Interviewer: How does a small protein hold on to a site that offers an exposed strand edge, a patch of leucines and loops with charged and aromatic side chains? The target is a discoidin domain-containing protein from Bacteroides uniformis, possibly just one domain of it.

Target sequence: MLTARLFDGEKPIGKSLHLRTDYHKGIGKKITYAPGGRYYQHKEVYKGGGDAGLLDGLRGGKSYMDGRWQDFCPNDLDAIIDLGEVTAIHRVMANFMQIRTPQVFLPAKVEVWASVDGKNFTLLGSDICSEEEAGKDVIFRDFGWIGTPTEARYVRFHAIQGKKQFLFTDEIVIQ

Starting minibinder, 74 residues: RERIDGREYVVFRARLREPRSGRRLELVVAVPAEELDLSDEASRALLAIARSFAASQGARIAESRGLELLEVTS

The two are predicted to dock like this:
């Protein structure tokens, strides 16, 4: 629901951008990445809104070069999100793309963990990439956990590499 | 807030300038006000995100077109 367009005076230049905005409980919250992550390895455009870009409420389109996607290569995406207070959550999901030619692949598995104290984490669920999905040339797939409402302050989102190539995701949605 | 075609928007503007000519361009970022409740933390966070997007996208446009990013306003 966000629109953007470049103008020269009153004259529009180029096309309007229409960015889907998703409100969720994680927007603007603190996110910390595990040591050894490589999500700023390439161009500025792959930064996807910087360190907080996976919690900025802005969704990506079909191109990993559209400025909304963050890359992780060759290491896993392994992040902890501090919600700031104990919050009831029932869904944690992130969208990943696969485009085989530029070596952008789905994770092999996503694990979602929760904690109330930041020390003791409980596995909420895992989501395994199927052989069929892994074999597709182009696919966009949500990975994560959906379940019974659970009290959590800290959420760990761990996308485990399959090919140790590029993982691209745009937002970690916590609902 | 700005009203466009009878609808209310919160608008952020990134102002750009071509150094040699002084030609000015403006990136206009608009968020529908109907979806916002300023007493709500989530709505304020989305507005902060829209302002940040105006700045980052403005900088990206400035780099790609050889322009100077002057300011971001609302």

Designer: It has to satisfy backbone hydrogen bonds and cover nonpolar surface together. All structures and binding effects here are computed predictions, not laboratory measurements. The binder's third strand pairs with the target's backbone at T3, R5 and F7, while its first helix lies against target L2, L6, L19, Y23 and L58. Each mutant is compared with the parent, the best design so far.

Interviewer: What does F53L do in the binder's helix?

Designer: It is expected to hurt. F53 rests against target L2, L19 and L58, whereas leucine reaches only L2. Binder V31 gains contact with target L2, and binder A45 with target I27, but that does not compensate. The larger ring probably spans this leucine patch better.

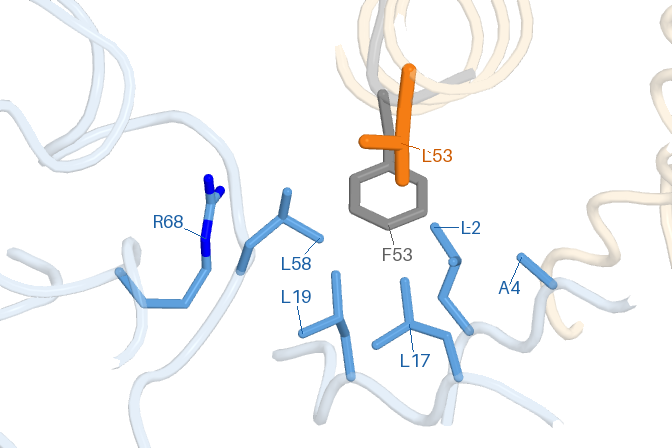
F53L near target L2, L17, L19 and L58, with the old side chain gray, the new one orange and target residues blue. These views use one predicted model apiece and draw its polar contacts as dashes; some don't hold up in repeat predictions, and the text doesn't count them.

Interviewer: And R23L, on the third strand?

Designer: That mutant comes out behind in the prediction. R23 forms a salt bridge with target D8, and leucine only grazes it. The likely cost is leaving that carboxylate without its positive partner.

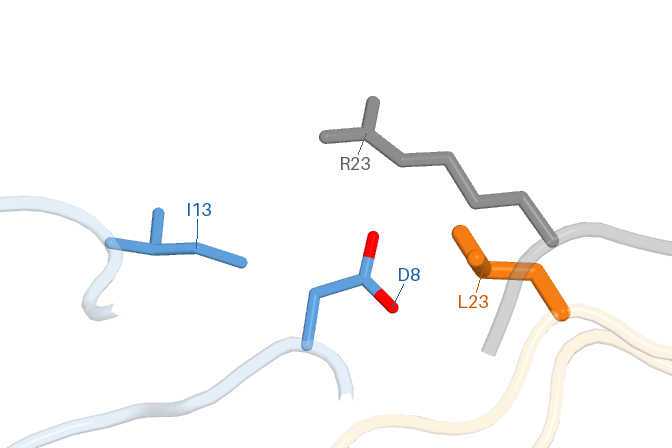
R23L beside target D8 and I13.

Interviewer: How does L25Y fare on the same strand?

Designer: It comes out level in the prediction. Leucine touches target L6, D8 and I13; tyrosine keeps D8 and I13 but loses L6. The position seems to accept a ring without profiting from it, so the parent stays.

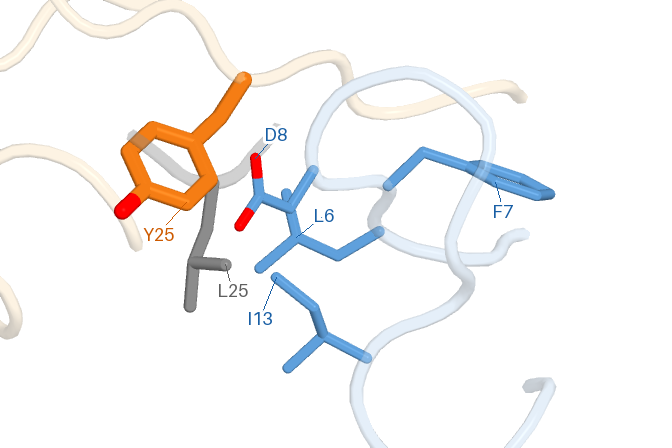
L25Y with target L6, F7, D8 and I13.

Interviewer: What about reversing a charge with E26R?

Designer: Predicted binding is about the same. The backbone hydrogen bond to target F7 persists, and arginine adds contact with F7, a hydrogen bond to the backbone of target G9 and a salt bridge with target E10. Perhaps the cost of ordering and desolvating a flexible side chain offsets these gains. More contacts need not mean a better design.

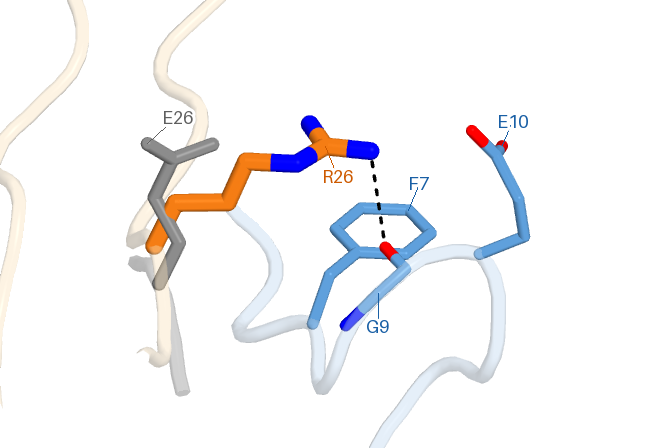
E26R near target F7, G9 and E10.

Interviewer: And introducing a charge with L27E?

Designer: It is expected to make little difference. Like leucine, glutamate lies against target R5 and L6, and it adds a hydrogen bond to the L6 backbone. Meanwhile binder L25 loses contact with target I13. The position apparently tolerates a polar side chain.

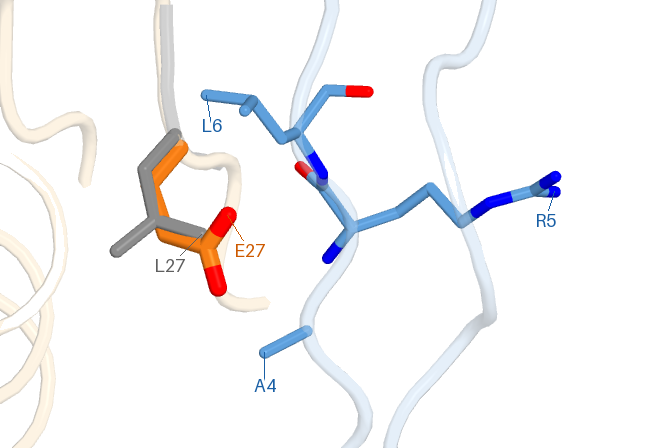
L27E alongside target A4, R5 and L6.

Interviewer: What happens with L16P, in the second strand?

Designer: It is expected to hurt. L16 only brushes target L6, yet the mutant cannot be placed reliably on the target, so there are no new contacts to interpret. Proline lacks an amide hydrogen and restricts the backbone, so it may disturb the sheet that supports the binding strand.

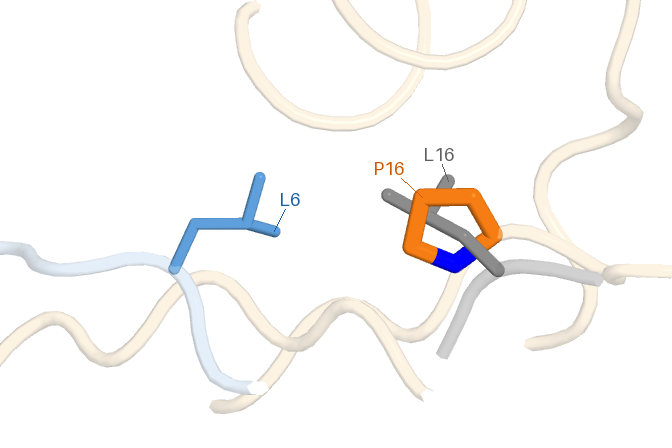
L16P near target L6, with the mutant overlaid on the parent's pose.

Interviewer: Does R65K, in the helix, matter?

Designer: The prediction has it roughly even with the parent. Arginine leans on target L6, lysine hardly reaches it, and binder F53 loses contact with target L2. Neither loss shows in the outcome, which suggests that these particular contacts contribute little.

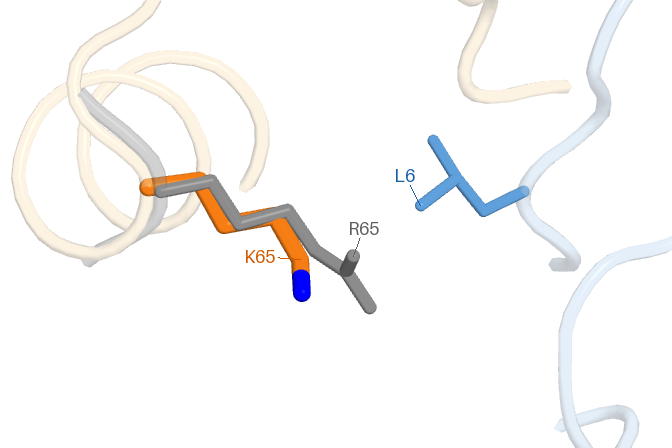
R65K near target L6, with the parent overlaid on the mutant's pose.

Interviewer: What about A45G, earlier in that helix?

Designer: This mutant comes out ahead in the prediction and becomes the parent. Alanine has no consistent target contact, and glycine just skims target Y23. Glycine usually destabilizes a helix, and so faint a contact hardly explains the gain. Removing the methyl group may let the helix settle closer to Y23.

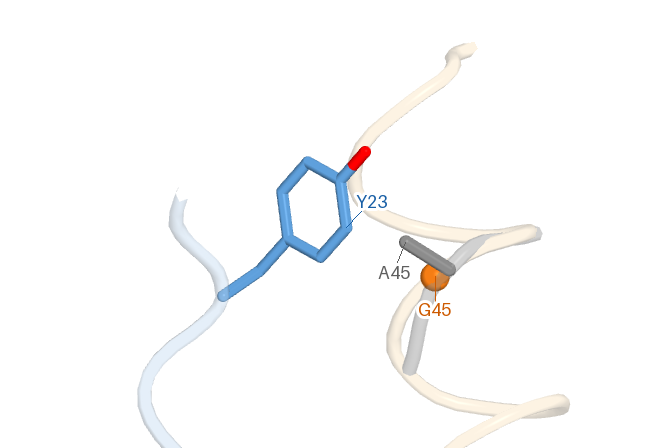
A45G beside target Y23, with the earlier binder overlaid on the mutant's pose.

Interviewer: With G45 in place, what does E26S do?

Designer: It is expected neither to help nor to hurt. Serine keeps the hydrogen bond to target F7, which is made by the backbone and needs no particular side chain. Binder L27 loses contact with target L6 at no evident cost.

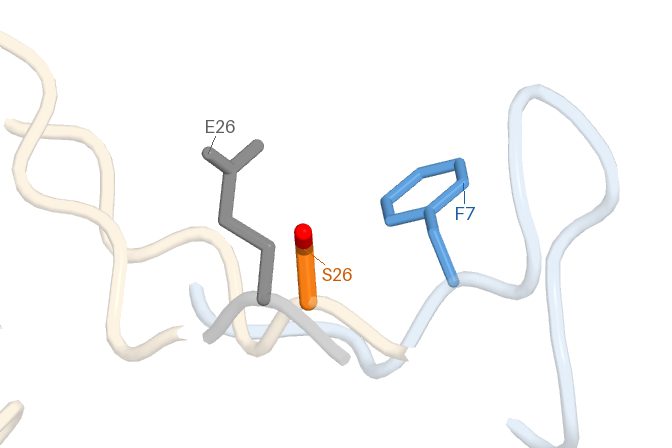
E26S next to target F7.

Interviewer: And L46Y, in the helix?

Designer: That change is expected to help, and it is carried forward. Leucine touches only target T21. Tyrosine lies along T21, D22 and Y23 and hydrogen-bonds to the Y23 backbone, while binder I49 also gains contact with Y23. A broad ring with a polar tip plausibly suits this loop, which offers both surface to cover and exposed backbone.

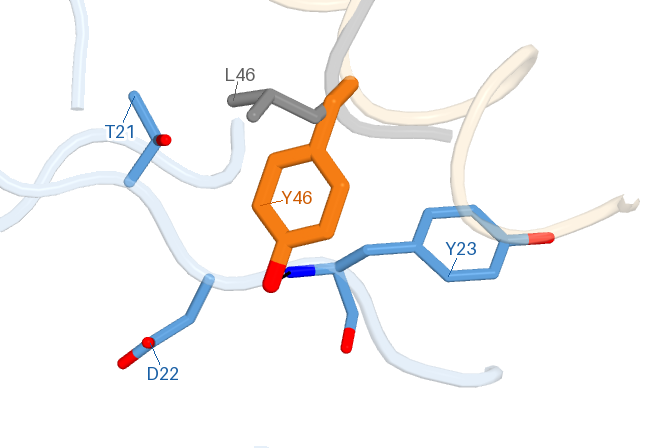
L46Y against target T21, D22 and Y23.

Interviewer: What about R1M, in the loop at the binder's N-terminus?

Designer: It comes out ahead in the prediction, giving a new parent. Neither arginine nor methionine makes lasting contact with the target. Binder R65 regains its contact with target L6, but losing that contact made no clear difference in R65K, so the contacts leave this gain unexplained.

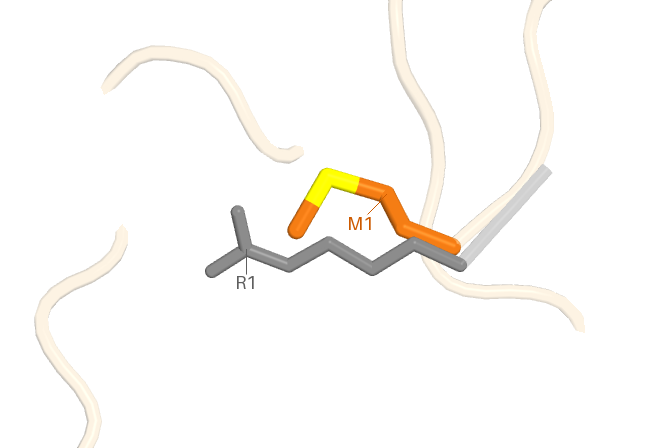
R1M, with no target residue close enough to be drawn.

Interviewer: How does E26V compare with that parent?

Designer: The two are about even in the prediction. Valine preserves the backbone hydrogen bond to target F7 and adds nothing new. Its general preference for strands brings no visible advantage here.

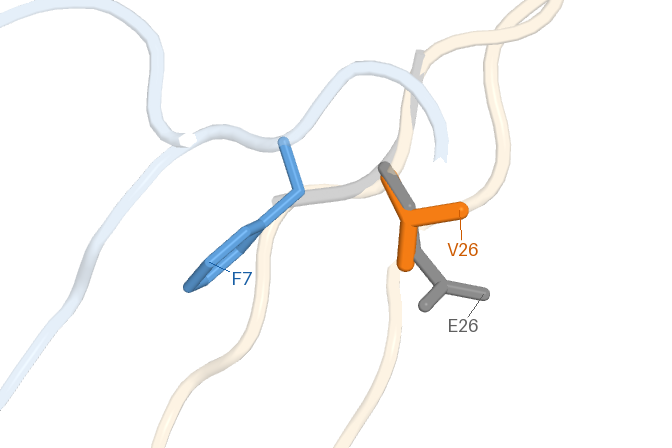
E26V next to target F7.

Interviewer: And L27D?

Designer: Little change in binding is expected. Aspartate gives up leucine's packing against target R5 and L6 and hydrogen-bonds to the L6 backbone instead. Together with the glutamate result, this suggests that position 27 does not need to be hydrophobic.

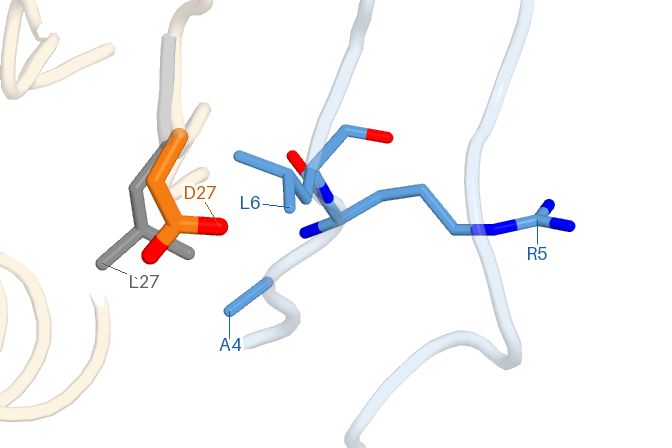
L27D alongside target A4, R5 and L6.

Interviewer: What does G45K do?

Designer: It is expected to hurt badly. Where glycine only skims target Y23, lysine presses against it. Binder E41 loses its hydrogen bond and packing with Y23, and binder A42 loses contact with it too. The long side chain seems to wedge the helix away from that tyrosine. Glycine ahead of alanine, with lysine far behind glycine, fits a spot with very little room.

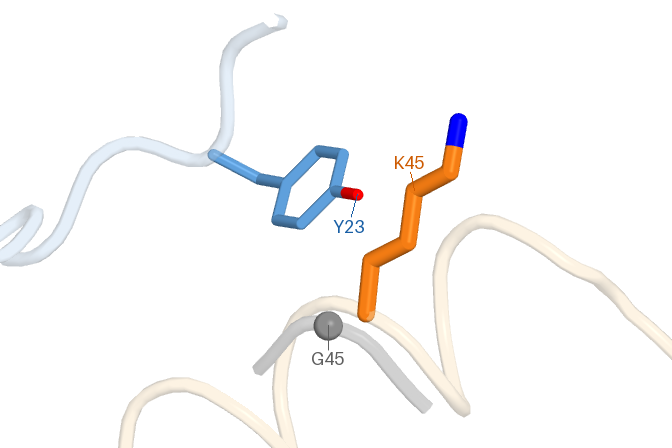
G45K beside target Y23.

Interviewer: And E26D, on the third strand?

Designer: It comes out level in the prediction, so the parent stays. The backbone hydrogen bond to target F7 survives, while binder L27 and R65 both lose contact with target L6. Arginine, serine, valine and aspartate all perform like glutamate here, as one would expect if the backbone does the work.

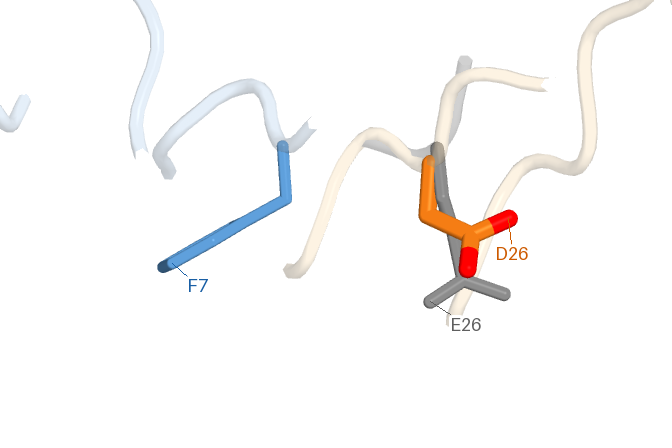
E26D next to target F7.

Interviewer: Which design is best overall?

Designer: The one carrying R1M, A45G and L46Y. It comes out far ahead of the start in the prediction, with a confidently modelled interface.

Final sequence: MERIDGREYVVFRARLREPRSGRRLELVVAVPAEELDLSDEASRGYLAIARSFAASQGARIAESRGLELLEVTS

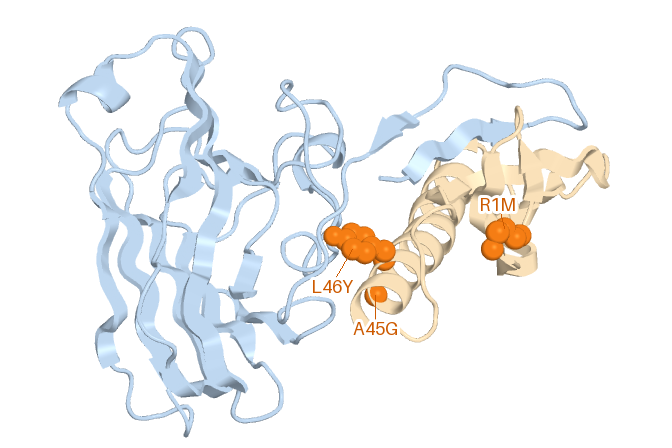
The whole final complex, with the target pale blue, the binder pale orange and side chains that differ from the start as orange spheres.

Interviewer: So what does this target want from a binder?

Designer: The predictions favor a strand that pairs through binder positions 26, 28 and 30 with target F7, R5 and T3, with arginine at 23 to meet target D8. Side chains at 26 and 27 can vary considerably, 25 accepts leucine or tyrosine, and 65 accepts arginine or lysine.

On the helix, they favor phenylalanine at 53 over the target's leucine patch, glycine at 45 beside target Y23, and tyrosine at 46 along the T21 to Y23 loop. Binder E41, A42 and I49 also meet Y23, though they were never varied. Y46 keeps its packing in the final model, but its hydrogen bond does not reappear, so that bond is less certain. Methionine at 1 is favored for unclear reasons.

The predictions argue against proline at 16 in the supporting sheet, leucine at 23 or 53, and above all a long side chain such as lysine at 45.